Reading replacements in a minibinder against Piroplasmida profilin

Target, profilin from Piroplasmida: MADWVPTIKQLALADNACYGCGIANAEDGELFSAADIDHDDLCWDSVYRDPYEFEATDENGQPIKHQITEKATIMEVFEKRRSSIGIFIGGNKYTFANYDDDCPVGDYTFKCVSAAKNKGGAHLVKTPGGYIVICVFDENRGQNKTASRMAAFALAEYMAANGY

Starting binder, 77 residues: SPPPPGEMSLVEQYEKIVAFLKRKIEEAKRKAREAAAQGNKKELMFYVQQVYKLKRMLANAERKLRKAEEEERREAQ

The two are predicted to dock like this:
Amino acid sequence: MADWVPTIKQLALADNACYGCGIANAEDGELFSAADIDHDDLCWDSVYRDPYEFEATDENGQPIKHQITEKATIMEVFEKRRSSIGIFIGGNKYTFANYDDDCPVGDYTFKCVSAAKNKGGAHLVKTPGGYIVICVFDENRGQNKTASRMAAFALAEYMAANGY
Amino acid sequence: SPPPPGEMSLVEQYEKIVAFLKRKIEEAKRKAREAAAQGNKKELMFYVQQVYKLKRMLANAERKLRKAEEEERREAQ
């Protein structure tokens, strides 16, 4: 069984644009492949962690616990254009920053979500064929929002051009 | 429908990557020429830089394609 790690590394992780990237099914959020810059093989930890508890504070200042299934936080944004508890990727909480319903790239139009954290962020790009490209960047690694967005679009455009 | 993502061989993956990068290089060259004709120095510099980046990516992908092809031939023996 061939995986997409070579493609992710060549198109999304090139030139230190992102430290991790995954490709998920847009219908259920299940990953097909993921890779990061620190490992040669498939690496799920950079995109999805196993479910866990996250402690937050409600509107009344009281502690509450959320059960985090990271794919569910991503699917909520594409389904509802909002994020109730944040977008969680690789054990990190990101603040939903923007949903763009009409991102033209080459001959294709994508839906794009941007999310932010302190000195980092994520780009999530939905292809016409029903996949989500998930890229994460870290400013402490010399990465930035613009280069990482271009990398996510490059992989998404490649996928769309090949029927995905 | 296209085939599921996990069914491409390594050779097929790099062949598609190489083809994609070649198309992107020609597109970036075209946009650089259009920017030059319009006197748009900012866009010209952007697309010239994209051409160089894409050429580096293409060279790396072509090297990996050759390695994948050699491995495939060796395993078929």

The site is largely helical, taking in target P6, T7, Q10, L11, M150, E157 and Y158, along with the loop residues A14, D15 and Y164. The binder meets it with an N-terminal loop and two helices. All structures and binding outcomes here come from a model, and none is a measurement. Each trial makes replacements in the parent sequence, meaning the best binder so far, and is compared with it.

Trial 1. What happens with P5->S and E7->D in the binder's loop, plus F46->L and R56->Q in helix 2?

Result: Predicted affinity falls. P5 rests against target W4, F32, Y131 and Y164, whereas serine only grazes A2 and Y164. L46 loses target M150, and neutral Q56 gives up the salt bridge to target D15. Any of these losses could matter, while position 7 has no lasting contact either way. The parent stays.

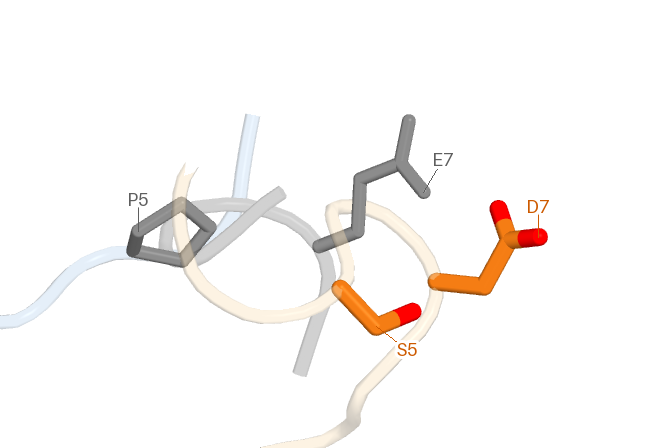
P5->S and E7->D, with the old binder overlaid on the new pose, old side chains gray and new ones orange; target residues, blue in close-ups, are too distant to appear. These views use one predicted model apiece and draw its polar contacts as dashes; only those that persist from model to model count as bonds in the text.

Trial 2. How does the binder fare with P5->L, K24->Y, M57->T and K64->P?

Result: It is far less likely to bind, by the model, and the set is dropped. No reliable pose emerges, so explanations are tentative. Tyrosine cannot reproduce K24's salt bridge to target E157, threonine is shorter than the methionine lying against target L11 and A14, and proline may disrupt helix 2.

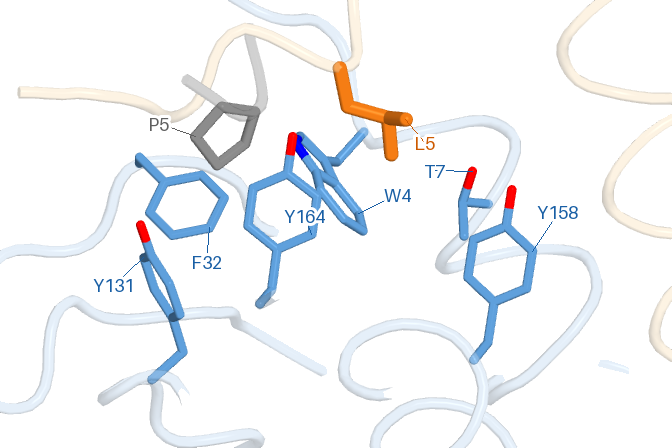
P5->L beside target W4, F32, Y131 and Y164.

Trial 3. What follows from Q13->V in helix 1 with Q50->F, N60->L and K64->M in helix 2?

Result: The set is predicted to be beneficial and enters the parent sequence. F50 covers target M150, a natural partner for an aromatic ring. L60 trades a hydrogen bond to target Q10 for packing against it, and the backbone of binder A61 now bonds to Q10. V13 loses a hydrogen bond to the target's D3 backbone and, like M64, makes only glancing contact. Nonpolar packing plausibly helps, though no replacement is isolated.

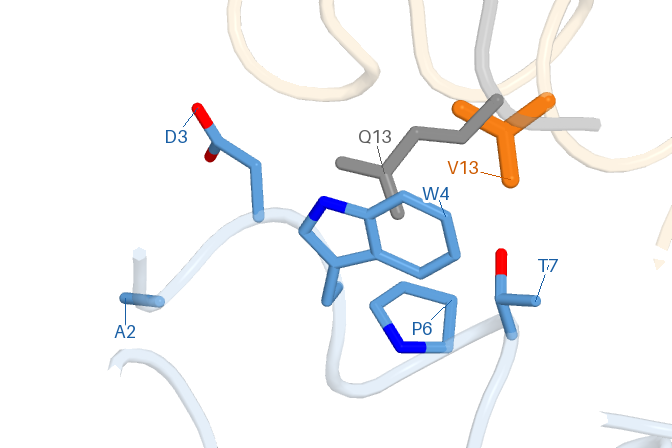
Q13->V near target D3, P6 and T7.

Trial 4. What is the effect of K16->M, V18->A, M57->F and A61->T?

Result: These are expected to reduce affinity sharply and are not kept. M16 stays against target Y158 but loses the hydrogen bond to N162. F57 moves from target L11 to A14 and D15, T61 adds a hydrogen bond to target Q10, and position 18 remains off the interface. Binder F20 loses target L11, and binder K53 its salt bridge to D15. The contacts single out no cause.

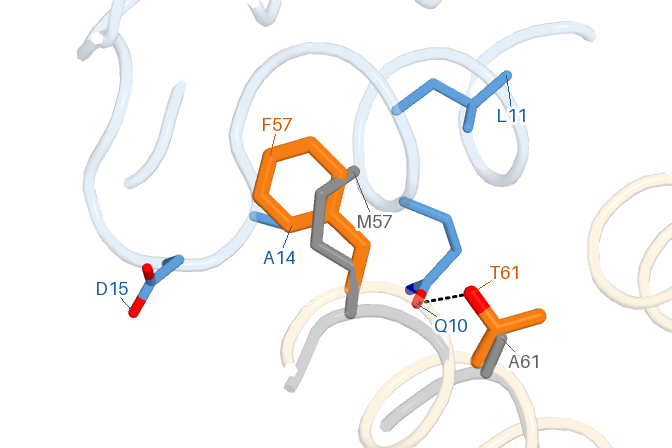
M57->F and A61->T with target Q10, L11, A14 and D15.

Trial 5. How do F20->V in helix 1 and K53->N in helix 2 affect the design?

Result: Predicted affinity drops steeply, so the parent stands. The model cannot place this binder with confidence. F20 spans target L11, E157 and Y158, a space valine is probably too small to fill, and asparagine lacks the charge that pairs K53 with target D15.

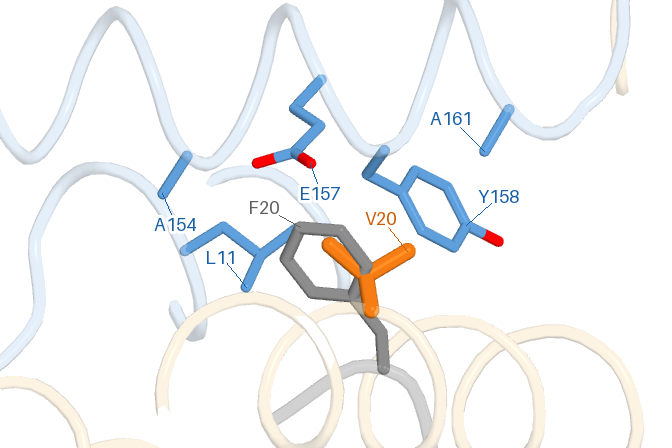
F20->V facing target L11, E157 and Y158.

Trial 6. What comes of F50->S and A61->G, both in helix 2?

Result: The pair is predicted to be deleterious and is set aside. Serine hardly reaches target M150, which phenylalanine covers, and binder K53 loses its salt bridge to target D15. G61 preserves the backbone hydrogen bond to target Q10, although glycine may loosen the helix.

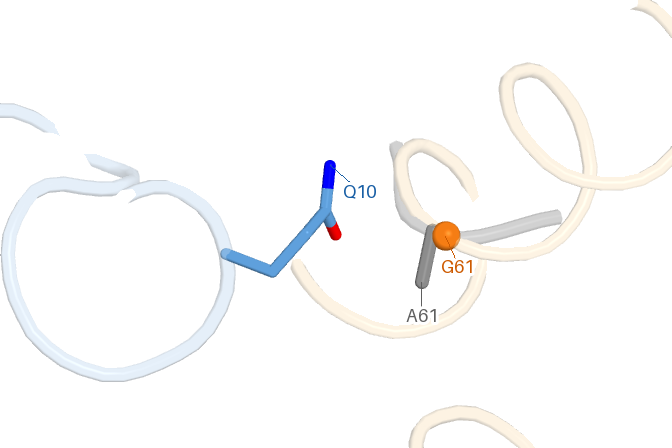
A61->G beside target Q10.

Trial 7. What does the model make of P4->I in the loop and Y14->K in helix 1?

Result: Binding becomes much less likely, by the model, and neither is retained. There is no trustworthy pose to inspect. In the parent, P4 only brushes target Y164, while Y14 lies against target P6 and Q10, so exchanging that ring for a flexible, charged chain is the likelier problem.

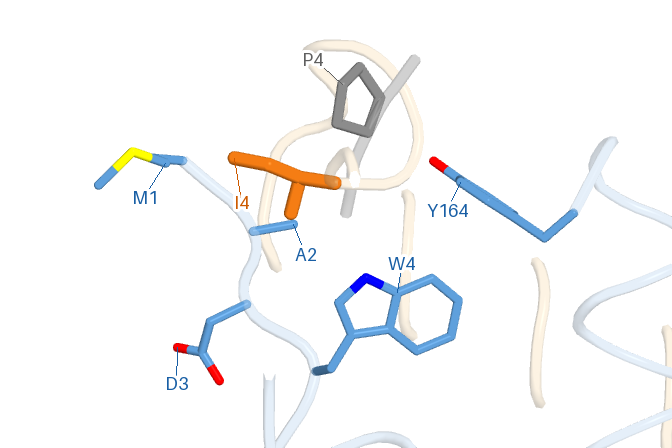
P4->I near target M1, W4 and Y164.

Trial 8. How do I17->V and F50->M compare with the parent?

Result: They are predicted to be neutral, and the parent is unchanged. V17 keeps target T7 and Q10 and also meets L11 and Y158. M50 still lies on target M150, though binder F46 no longer does. Both positions appear to tolerate another hydrophobic side chain.

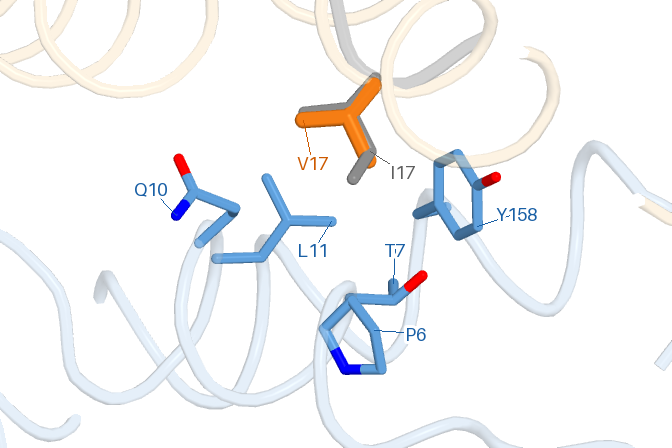
I17->V among target T7, Q10, L11 and Y158.

Trial 9. What happens on combining K16->Y with L60->S?

Result: Predicted affinity declines, and the pair is discarded. Y16 retains both the contact with target Y158 and the hydrogen bond to N162. S60 hydrogen-bonds to target Q10 in place of leucine's packing, much as the original asparagine did. This fits a nonpolar preference at 60, but binder E27 also comes near the like-charged target D107.

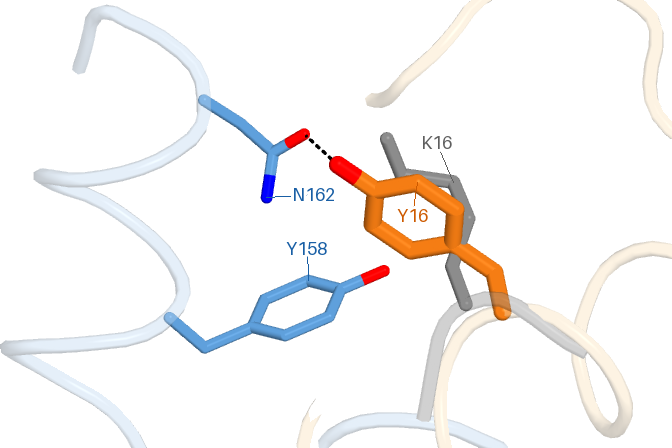
K16->Y with target Y158 and N162.

Trial 10. What is the outcome of E7->Y, E27->F, K53->R and R56->K?

Result: The set is predicted to be strongly deleterious and goes no further. K56 keeps a salt bridge to target D15, but R53 only skims D15, A147 and M150 despite retaining its charge. Y7 grazes target M1, and F27 removes a repulsion with target E157 without gaining a partner. These changes do not clearly explain so large a loss.

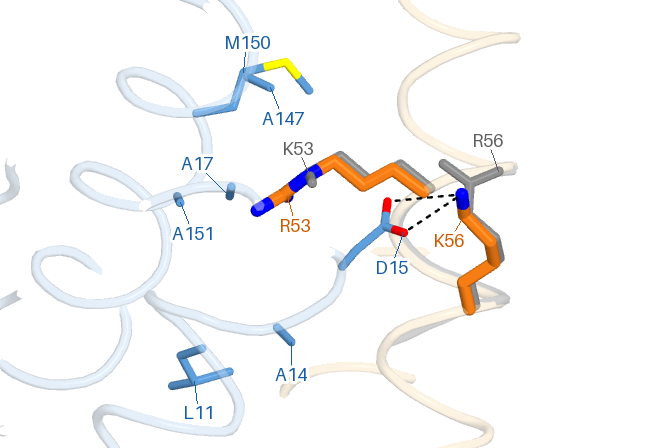
K53->R and R56->K around target D15, A147 and M150.

Trial 11. How does the binder respond to G6->T with K53->N?

Result: The pair is expected to reduce affinity and is not adopted. T6 hydrogen-bonds to the target's A2 backbone, and N53 leaves the D15 salt bridge to rest on target M150. The pose shifts, with binder F20 losing target L11 and binder L60 moving from target Q10 to A14 and D15. The milder loss than in trial 5, which shares N53, suggests that F20->V did harm there.

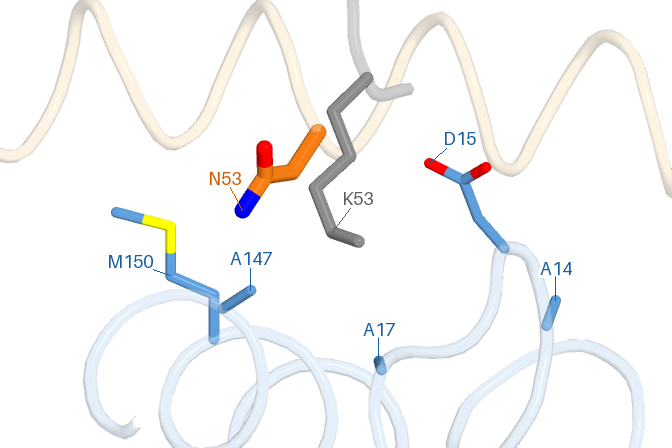
K53->N near target D15, A147 and M150.

Trial 12. What do P4->L and K16->N do?

Result: Predicted affinity is about level, so the parent remains. L4 settles against target Y164, while N16 keeps target Y158 but loses the hydrogen bond to N162. Either that bond matters little or the two changes offset each other.

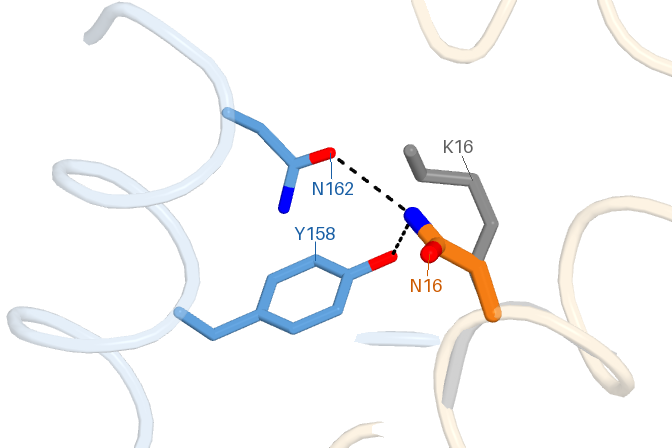
K16->N beside target Y158 and N162.

Trial 13. What results from V13->L and E27->Q in helix 1?

Result: The binder is about as likely to bind, by the model, and the parent is retained. L13 reaches target A2 and P6, but binder L10 loses P6, so packing seems merely redistributed. Q27 removes the like charge near target E157 with no evident net benefit.

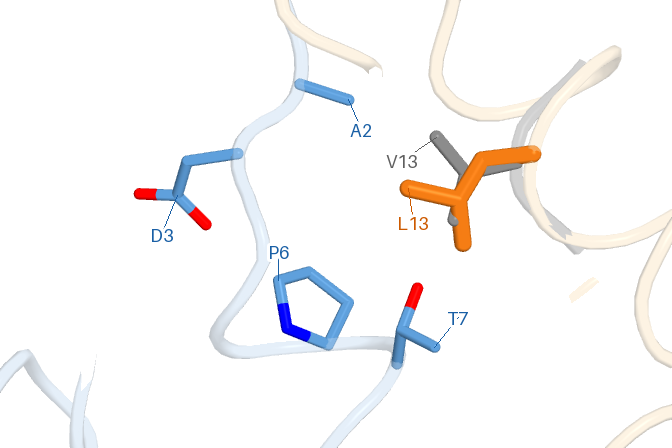
V13->L with target A2, P6 and T7.

Trial 14. How do P4->M and M64->L fare?

Result: The replacements are predicted to be neutral and are not carried forward. M4 lightly touches target F32 and Y164, and L64, like methionine, only grazes target Q10. Both positions look peripheral. The backbone hydrogen bond from binder A61 to Q10 disappears at no apparent cost.

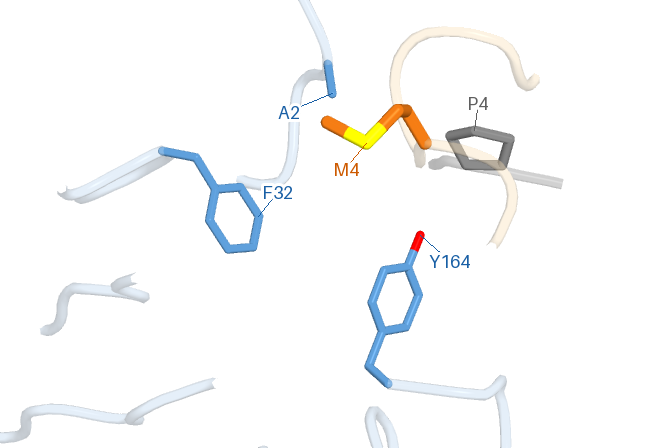
P4->M near target A2, F32 and Y164.

Trial 15. What is the effect of F46->Y and K53->L in helix 2?

Result: Predicted affinity rises, and both join the parent sequence. Y46 keeps an aromatic ring on target M150. L53 gives up the salt bridge and lies against target D15 and M150, while binder Q49 gains M150 and binder R56 adds packing on D15. Position 53 evidently needs no charge. Leucine may suit this partly nonpolar patch better than asparagine or arginine, though Y46 could share the credit.

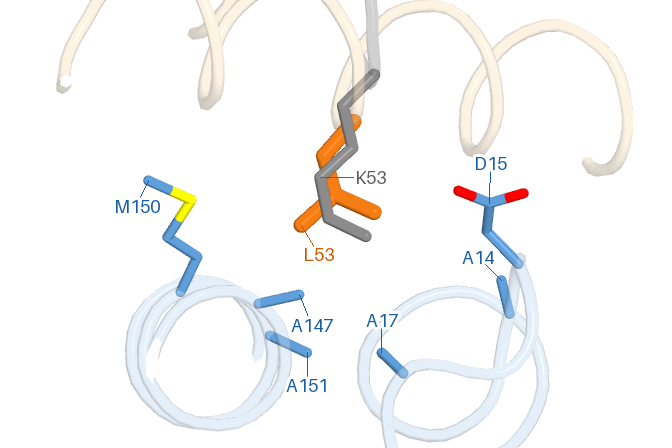
K53->L with target D15, A147 and M150.

Trial 16. What follows from Y52->G and M57->F in helix 2?

Result: The pair is expected to enhance affinity and is kept. Methionine meets target L11 and A151, and the broader F57 adds A14, D15 and A17. Binder L53 shifts from target D15 to A147, and binder F20 loses target L11. Position 52 has no lasting contact before or after, so the ring is the likelier contributor. F57 also appears in trial 4, so its value may depend on neighbors such as L53, or the other replacements there may have masked it.

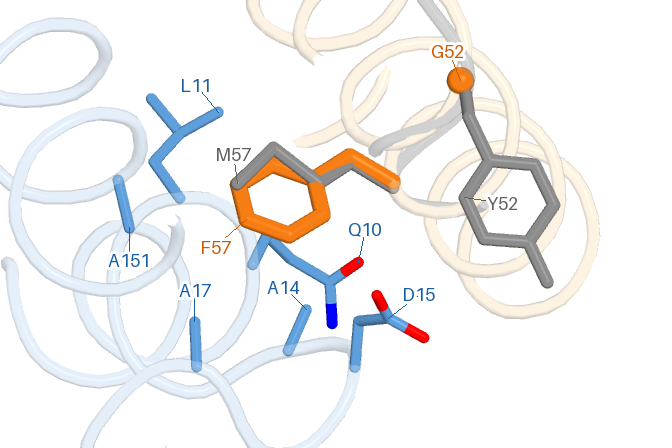
M57->F and Y52->G, with target L11, A14, D15, A17 and A151.

The best design overall carries the replacements from trials 3, 15 and 16. Its modelled interface is confident, and it is far more likely to bind than the starting design, by the model.

Best design: SPPPPGEMSLVEVYEKIVAFLKRKIEEAKRKAREAAAQGNKKELMYYVQFVGLLKRFLALAERMLRKAEEEERREAQ

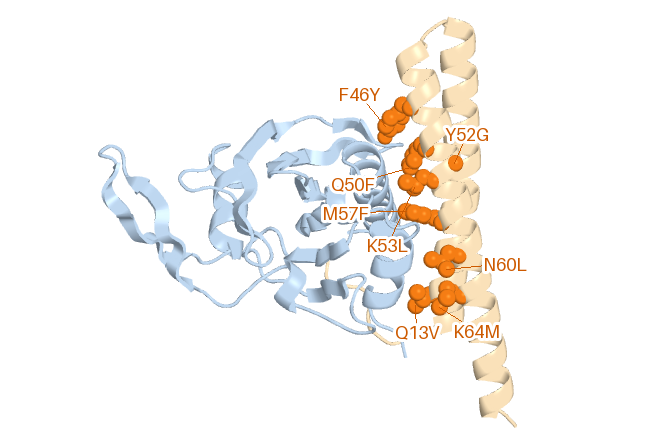
The final complex, with the target pale blue, the binder pale orange and side chains that differ from the start as orange spheres.

Against this target, the predictions favor broad nonpolar packing with salt bridges alongside. On binder helix 1, they favor aromatic Y14 over target P6 and Q10, a branched hydrophobic residue at 17 near target T7 and L11, and F20 against target A154, E157 and Y158. On helix 2, they favor an aromatic ring at 46, phenylalanine or methionine at 50 and leucine at 53 around target M150. Beside these, F57 spans target L11, A14, A17 and A151, and L60 covers target Q10 and A14.

Binder K24 and R56 supply positive partners for target E157 and D15, and the backbone of binder P3 bonds to target Y164. Binder positions 4, 13, 16 and 64 tolerate some variation. The predictions argue against shrinking F20, charging position 14, placing small polar residues at 50, 53 or 60, and putting proline in helix 2, although each of these was tried only alongside other replacements.